# Building a nanobody against a DUF433 protein, swap by swap

The target is a DUF433 domain-containing protein from the archaeal candidate division MSBL1.

Target sequence: MSETVKEAKIVKDEKMGGAARLEGTRVRVMDIVKKYEILGYSAEEISQAFGVSVKDVFDALSYYQDHREEVRSEIREQRDFVEKYRSSAET

Starting nanobody, numbered sequentially from its first residue: QVQLQESGGGLVQAGGSLRLSCAASGNTGSIDFMGWYRQAPGKEREFVAGIFGFDTVYADSVKGRFTISRDNAKNTVYLQMNSLKPEDTAVYYCAAGRYRKKKVYWGQGTQVTVSS

This is the structural model for those sequences.
């Protein structure tokens, strides 16, 4: 019997507004996804940009594949807030 | 329950530089953005720069001249203002909060005056 055990932890708590993130960091899964999917960065480039391991990058991308709507919703929410924030709308 | 304390404002000649700081205290672990607004007398408060996680956003009027950065260990955001112009004169307000919960905290403001 053989198992591969993933040890990286993606956490959702009060930090970073509750967004899914790499445990012990302020790096959110959405931060990695934006660089990977939208900006076309390699896992190595993302690892260097955020100061996390390549393993952490792949763990975040693996989480994303299982939680696509969650992470995409987080990306949309930030984009929407930025637009509202730039208009100086009262909240 | 977050308090914001701005510092670093003052009087500077056109072409000069200033660095603003905003230190957050209280229940800061939930903050997911920090940034700066400014308001000149008789004008609406306008966005200057913000950090949303690892993403930075700048108003067009300051892009290339201002740089926002963050020291996570100190829960402090900085605004480095270079090549200052008289039209940059305003009270600069720090903002922070939880954009997903639409909760925003404001500082008291710090005056920046750029003389020609």

Every structure and every binding outcome below is computed; no measured affinity stands behind any of them.

## F52P and F54Y

Problem: Two CDR2 phenylalanines change together. F52 packs against the target's Q78, F81 and V82, while F54 packs against its R26, V27, D31 and F50. What binding outcome is expected for F52P with F54Y, relative to the starting design?

Solution: Likely impaired, by prediction. The starting design remains the running best. The model finds no settled placement for P52 or Y54, so the contacts can't say which swap does the harm.

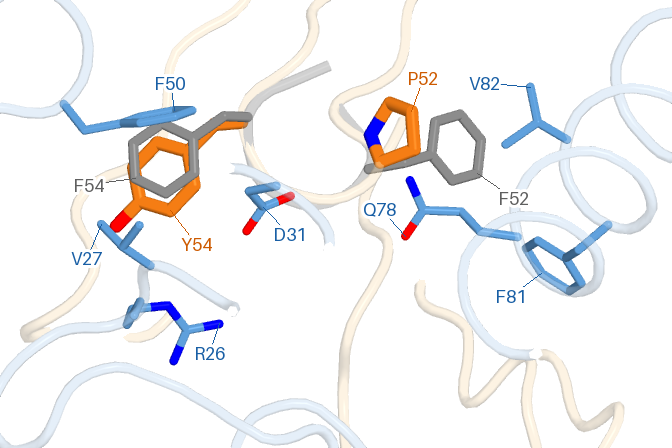
Binder swaps F52P and F54Y, with the old side chains in gray, the new ones in orange and target residues R26, V27, D31, F50, Q78, F81 and V82 in blue. Only one of the repeated predictions is pictured each time, with dashes for its possible hydrogen bonds; the text counts only contacts that most of the models share.

## F33A and F54Y

Problem: F54Y returns, now beside F33A in CDR1. F33 packs against the target's F81 and Y85, and F54 sits by R26, V27, D31 and F50. Is this pair an upgrade over the running best?

Solution: No, it's a predicted downgrade, and the running best stays. Again neither new residue has a reliable placement. F54Y is common to both weak variants, which makes it a suspect, but it has never been tested alone.

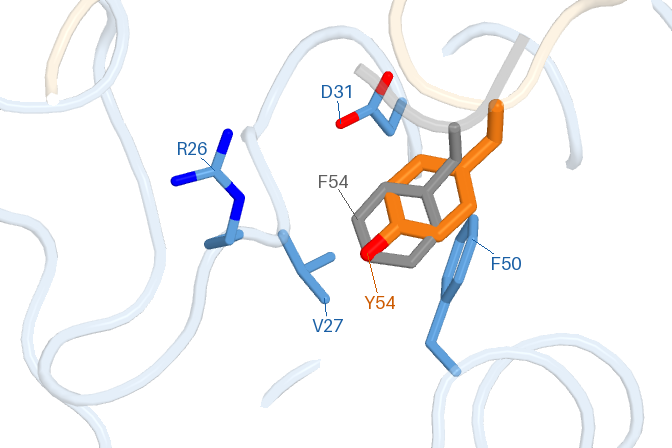
Binder swap F54Y beside target residues R26, V27, D31 and F50.

## F33I and V57Q

Problem: F33 in CDR1 packs against the target's F81 and Y85. V57 in CDR2 packs against V82 and R86. What is the expected effect on binding of F33I together with V57Q?

Solution: No real effect is expected, so the running best is unchanged. I33 still reaches F81 and Y85, probably because isoleucine is also greasy. Q57 only grazes V82 and R86, and F52 loses its packing on Q78 and F81, yet the predicted ranking holds.

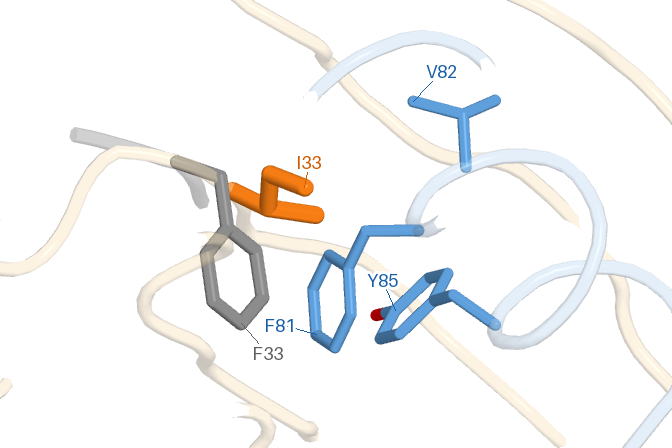
Binder swap F33I beside target residues F81, V82 and Y85.

## F33A and Y99K

Problem: F33 packs against the target's F81 and Y85. Y99, in CDR3, hydrogen-bonds R28 and Q78 and packs on E77, Q78 and F81. How should F33A plus Y99K rank against the running best?

Solution: About level, by prediction, so nothing is carried forward. A33 still touches F81 and Y85. K99 keeps F81 but loses both hydrogen bonds and sits near R28, a like charge. New contacts from D32 to F81 and from F52's backbone to Q78 may offset some of that.

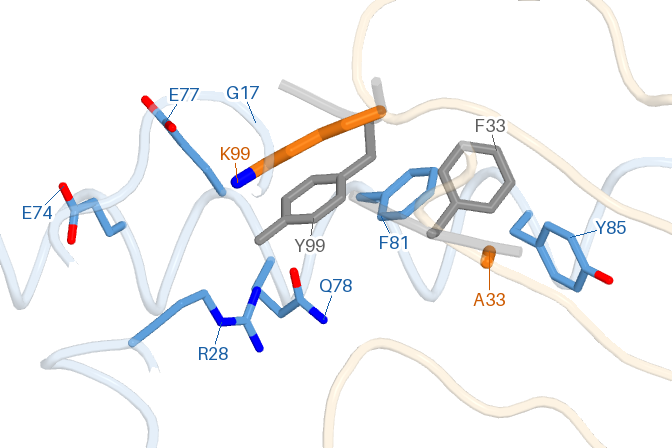
Binder swaps F33A and Y99K beside target residues G17, R28, E74, E77, Q78, F81 and Y85.

## G35F and F54T

Problem: G35 in CDR1 has no steady target contact. F54 packs against the target's R26, V27, D31 and F50. If the binder carried G35F and F54T, would its binding get stronger?

Solution: No, it is predicted to stay about the same, and the running best stands. F35 now packs on the target's Y85. T54 gives up R26 but keeps the other three neighbors and hydrogen-bonds D31, which suits its small polar side chain. Gains and losses seem to balance.

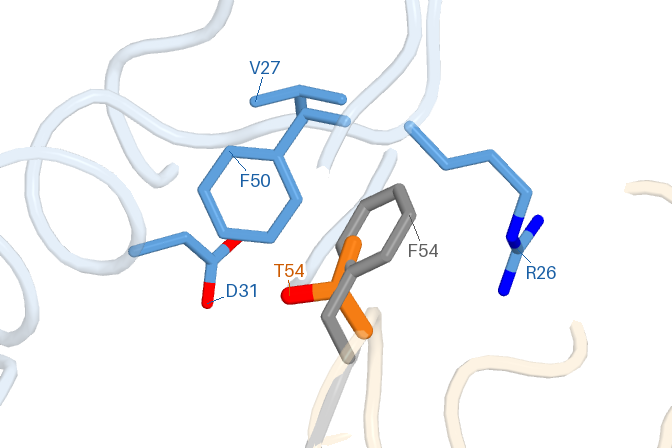
Binder swap F54T beside target residues R26, V27, D31 and F50.

## I51L and F54W

Problem: I51 in CDR2 makes no steady target contact, while F54 packs against the target's R26, V27, D31 and F50. If I51L and F54W were made together, would the binder lose grip?

Solution: No, its grip is predicted to tighten, and this variant becomes the running best. W54 keeps V27, D31 and F50 and its side chain hydrogen-bonds the backbone of R26. Tryptophan's larger aromatic surface, with a polar NH, probably suits this patch. L51 still touches nothing, but its share can't be separated out.

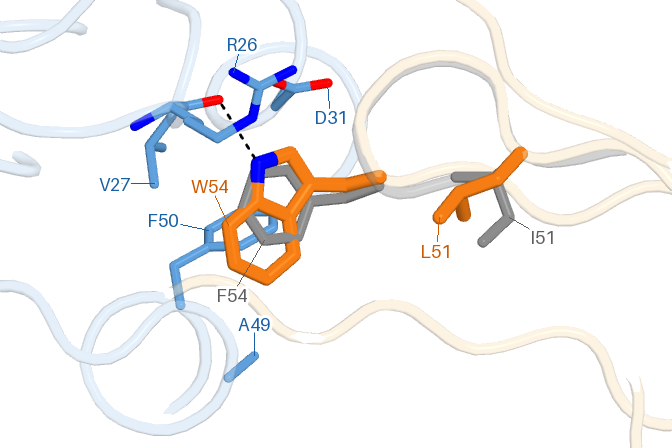
Binder swaps I51L and F54W beside target residues R26, V27, D31, A49 and F50.

## W54F and R100Y

Problem: W54 packs against the target's V27, D31 and F50 and hydrogen-bonds the backbone of R26. R100, in CDR3, forms salt bridges with E74 and E77. What outcome is expected for W54F with R100Y, relative to the running best?

Solution: Likely impaired, by prediction; W54 and R100 stay. Neither replacement is placed reliably. Tyrosine has no positive charge to offer the two glutamates, which may matter, but the loss of tryptophan is mixed in with it.

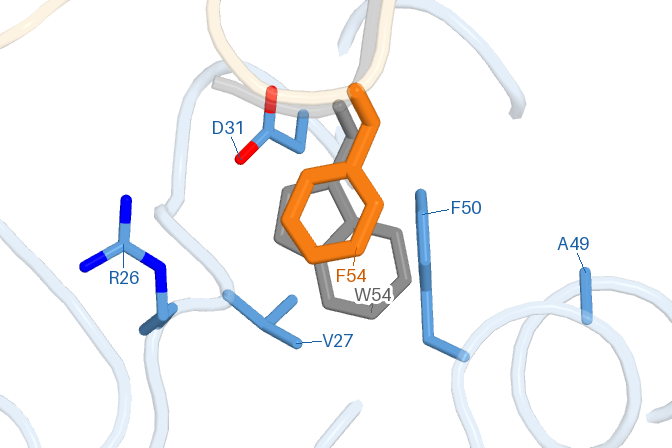
Binder swap W54F beside target residues R26, V27, D31, A49 and F50.

## Y99S

Problem: In the running best, Y99 packs on the target's E77, Q78 and F81 and hydrogen-bonds Q78. Is Y99S, made alone, an upgrade?

Solution: No, it's a predicted sideways move, and Y99 stays. S99 keeps only its contact with F81. Because this swap stands alone, it suggests that tyrosine's extra contacts here add little.

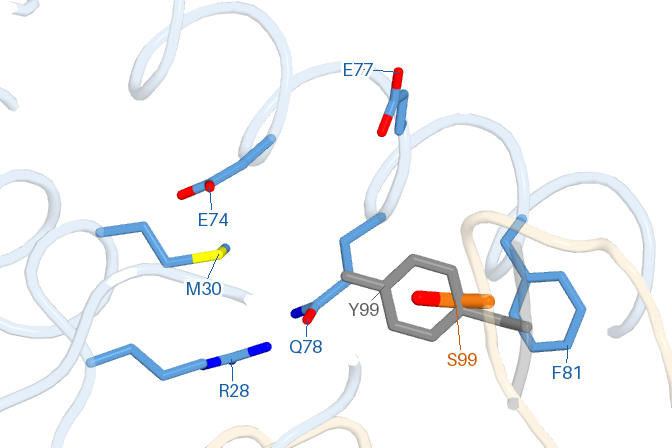
Binder swap Y99S beside target residues R28, M30, E74, E77, Q78 and F81.

## W54K and Y99I

Problem: W54 covers the target's V27, D31 and F50 and bonds to the backbone of R26. Y99 packs on E77, Q78 and F81 and hydrogen-bonds Q78. What is the expected effect of W54K plus Y99I?

Solution: Binding is expected to diminish, so the running best is kept. The model is unsure where K54 and I99 go. Lysine gives up tryptophan's aromatic surface, a plausible cost, though Y99I may contribute.

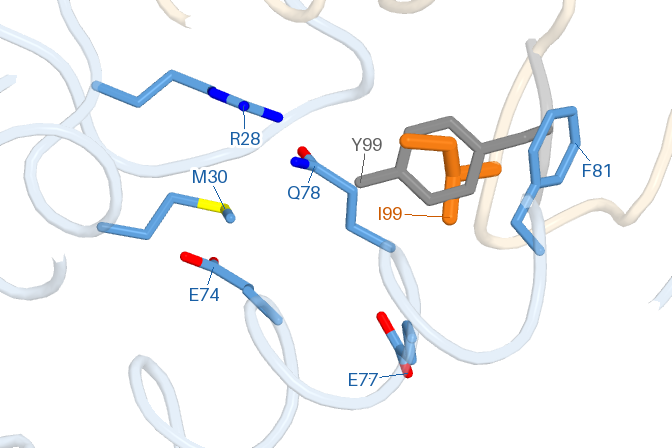
Binder swap Y99I beside target residues R28, M30, E74, E77, Q78 and F81.

## Y99R

Problem: Y99 packs on the target's E77, Q78 and F81 and hydrogen-bonds Q78. How should Y99R alone rank against the running best?

Solution: Above it, by prediction, and R99 is carried forward. The arginine keeps all three packing partners and its side chain hydrogen-bonds the backbone of E74. It also sits near R28, a like charge, but the nearby acids E74 and E77 probably make a positive residue welcome.

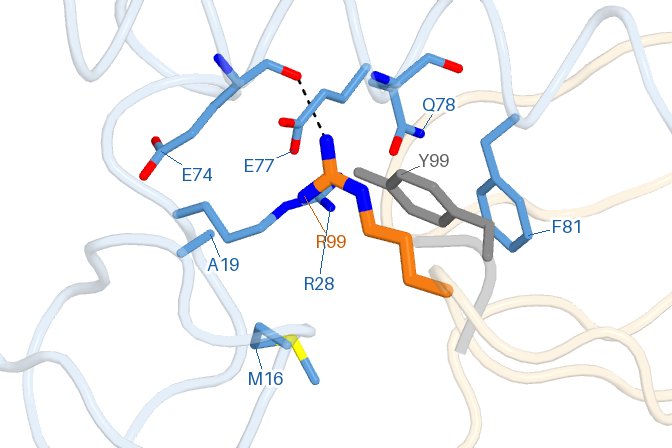
Binder swap Y99R beside target residues M16, A19, R28, E74, E77, Q78 and F81.

## D32Y and Y58R

Problem: D32 in CDR1 packs on the target's F81. Y58 in CDR2 uses its backbone to hydrogen-bond R86. If the binder carried D32Y and Y58R, would its binding get stronger?

Solution: No, it is predicted to weaken badly, and the running best holds. Y32 actually gains contacts, with hydrogen bonds to R28 and Q78 and packing on Q78 and F81. R58 has no steady contact, perhaps because the target's R86 carries the same charge. R99 also loses E74 and Q78.

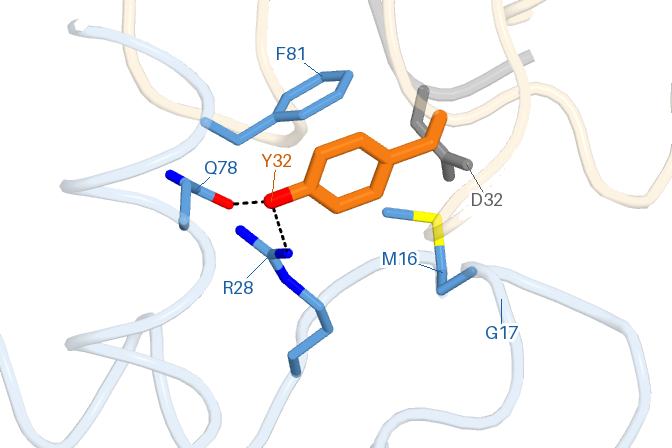
Binder swap D32Y beside target residues M16, G17, R28, Q78 and F81.

## D32G and F33I

Problem: Neighbors in CDR1 change together. D32 packs on the target's F81, and F33 on F81 and Y85. Would a variant with D32G and F33I lose its grip?

Solution: Yes, its predicted grip loosens greatly, so both old residues stay. There is no trustworthy placement for either new one. F33I came through level beside V57Q, so D32G or the changed background may be to blame; the contacts don't settle it.

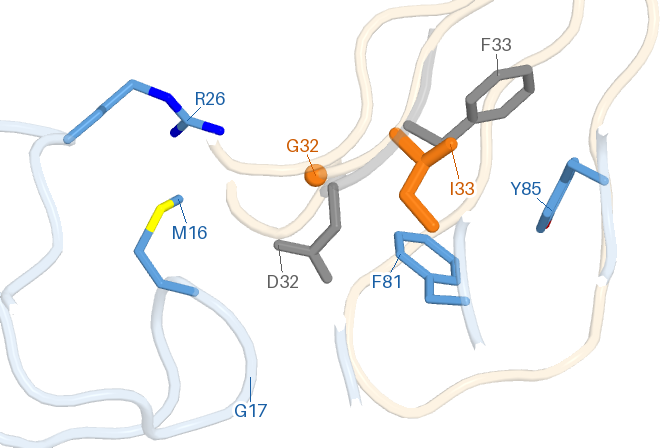
Binder swaps D32G and F33I, laid onto the earlier design's pose, beside target residues M16, G17, R26, F81 and Y85.

## F52G and A59S

Problem: F52 packs on the target's F81, V82 and Y85, and its backbone hydrogen-bonds Q78. A59, also in CDR2, has no steady contact. What outcome is expected for F52G with A59S, relative to the running best?

Solution: Likely much impaired, by prediction, and F52 remains. Glycine has no side chain to fill the space between F81, V82 and Y85, which is the probable reason, although A59S came along and the new pose is unreliable.

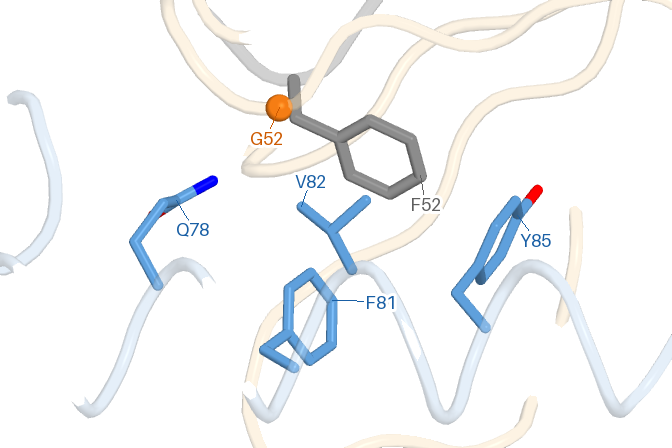
Binder swap F52G beside target residues Q78, F81, V82 and Y85.

## F52V

Problem: F52 packs on the target's F81, V82 and Y85 while its backbone bonds to Q78. Is F52V alone an upgrade over the running best?

Solution: No, it's a large predicted downgrade, and F52 stays. V52 keeps the backbone bond and still packs on Q78, F81 and V82, but the smaller side chain no longer reaches Y85. R99 also loses E74 and E77, so the damage may spread beyond position 52.

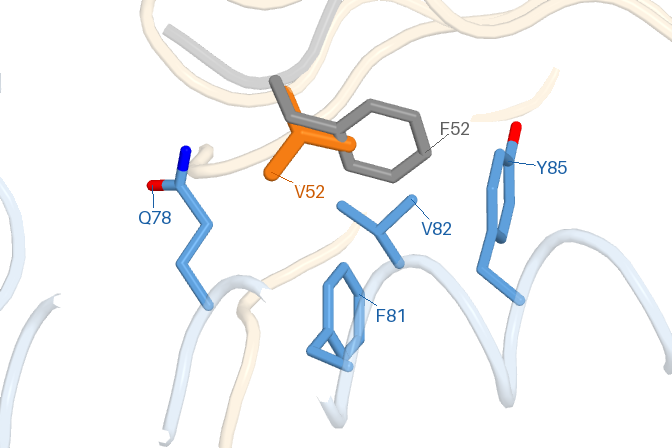
Binder swap F52V beside target residues Q78, F81, V82 and Y85.

## S30D, I31V and F33P

Problem: Three CDR1 residues change. S30 has no steady contact, I31 uses its backbone to hydrogen-bond the target's R26, and F33 packs on F81 and Y85. What is the expected effect on binding?

Solution: Binding is expected to diminish sharply, so none of the three is kept. D30 packs on K15, but V31 barely meets R26 and P33 keeps only F81. The smaller P33 may cover less, but the three swaps can't be told apart.

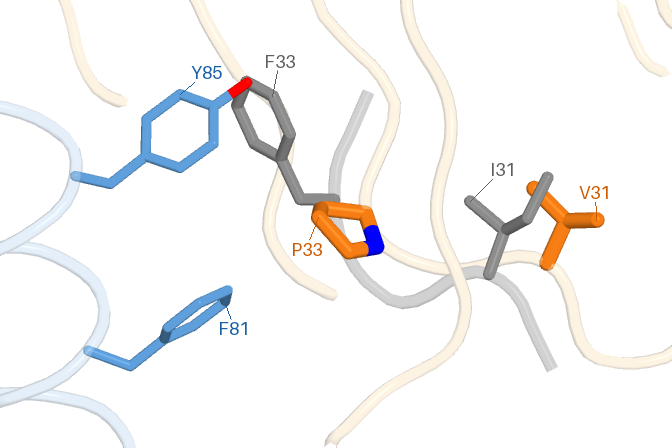
Binder swaps I31V and F33P beside target residues F81 and Y85.

## D55I, G97E and R98L

Problem: D55 in CDR2 forms a salt bridge with the target's K34 and hydrogen-bonds Q78, despite lying near the like-charged D31. In CDR3, G97 and R98 only graze Y85 and F81. How should D55I, G97E and R98L rank together against the running best?

Solution: Far below it, by prediction; all three old residues stay. Isoleucine has no charge to pair with K34, a likely part of the loss. The new side chains have no dependable placement, and the CDR3 swaps may share the blame.

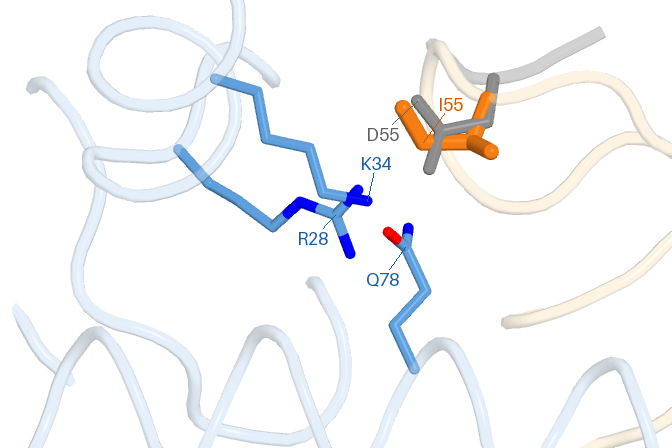
Binder swap D55I beside target residues R28, K34 and Q78.

## I31V, F33P and F52V

Problem: I31V and F33P come back without S30D, joined by F52V. I31's backbone bonds to the target's R26, F33 packs on F81 and Y85, and F52 packs on F81, V82 and Y85 with a backbone bond to Q78. Would binding get stronger?

Solution: Yes, it is predicted to get stronger, and all three swaps are carried forward. The pose shifts, and V31, P33 and V52 each keep the contacts of the residue they replace. G29 adds backbone hydrogen bonds to M16 and R26. Smaller side chains probably allow this closer fit only in combination, since F52V alone fared far worse.

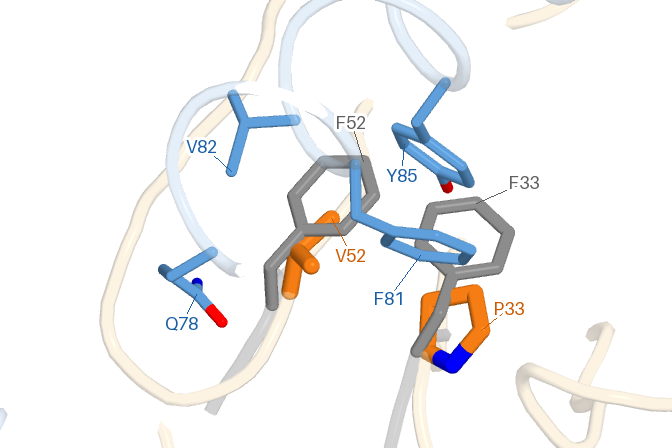
Binder swaps F33P and F52V beside target residues Q78, F81, V82 and Y85.

## G29L, D32N and V52I

Problem: G29's backbone bonds to the target's M16 and R26, D32 now barely meets R26, and V52 packs on F81, V82 and Y85 with a backbone bond to Q78. Would a variant with G29L, D32N and V52I lose its grip?

Solution: Yes, its predicted grip loosens greatly, and the running best stays. None of the new residues is placed with confidence. Leucine's added bulk may disturb G29's close backbone contact, but the other two swaps can't be cleared.

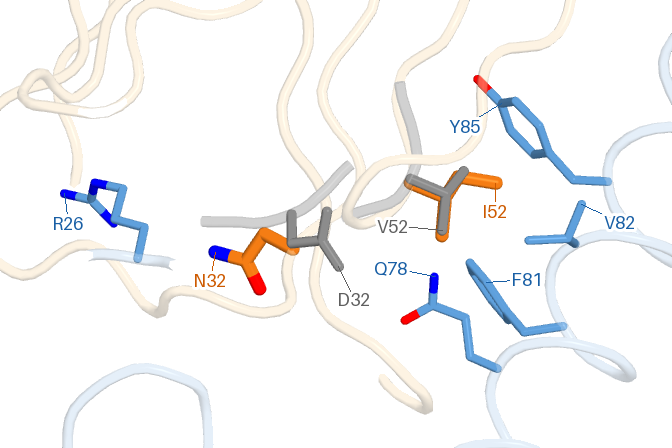
Binder swaps D32N and V52I beside target residues R26, Q78, F81, V82 and Y85.

## K102D

Problem: K102 lies in CDR3 and has no steady target contact. What outcome is expected for K102D alone, relative to the running best?

Solution: Likely much impaired, by prediction, so K102 stays. D102 touches nothing either, so the contacts don't explain the drop. Reversing a charge in a strongly basic loop could act at a distance or upset the loop itself.

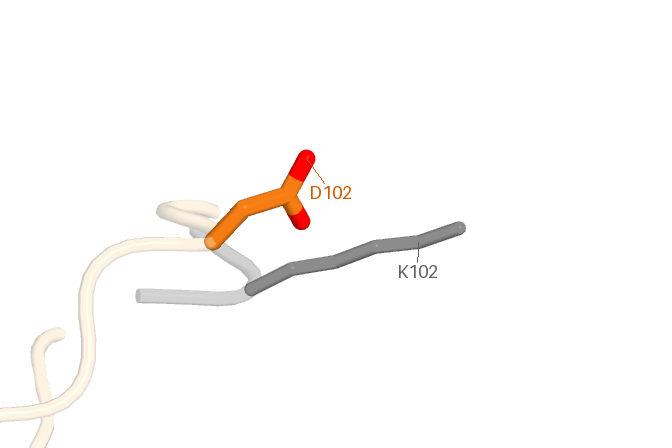
Binder swap K102D, with no target residue close enough to be drawn.

## The final design

The overall best is the variant that brought in I31V, F33P and F52V, on top of I51L, F54W and Y99R. It is predicted to bind far better than the starting design.

Final nanobody sequence: QVQLQESGGGLVQAGGSLRLSCAASGNTGSVDPMGWYRQAPGKEREFVAGLVGWDTVYADSVKGRFTISRDNAKNTVYLQMNSLKPEDTAVYYCAAGRRRKKKVYWGQGTQVTVSS

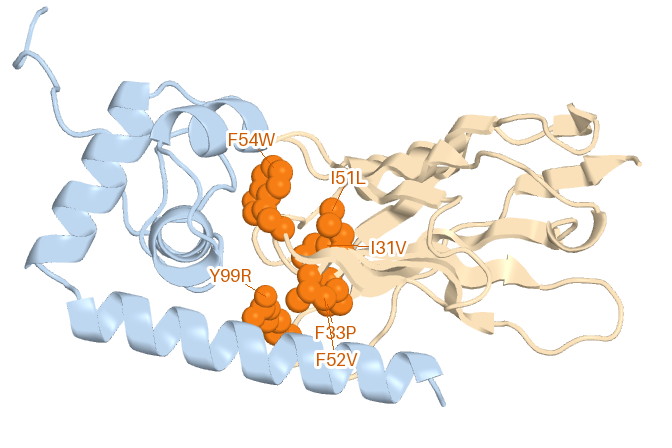
The whole final complex, with the target in pale blue, the binder in pale orange and the side chains that differ from the start as orange spheres.

## What this target wants from a binder

The predictions favor a broad aromatic at binder position 54, against the target's V27, D31 and F50. Tryptophan does best, though it arrived with I51L. Tyrosine and lysine appear only in weaker variants, and threonine held level.

At 99, arginine is the clearest lesson, because it was tested alone. Serine alone was neutral, so the gain seems to come from what arginine adds near E74 and E77.

Positions 33 and 52 need compact, greasy contact with F81 and Y85, but they depend on each other and on their surroundings. P33 and V52 work together with V31, while V52 alone, or P33 with D30 and V31, does much worse. Glycine at 52 is best avoided.

Keep D55 as an acid for K34, and G29 small where its backbone meets M16 and R26; both rest on variants with several swaps. Keep K102 basic too: its reversal alone was costly in prediction, even without a contact to explain why.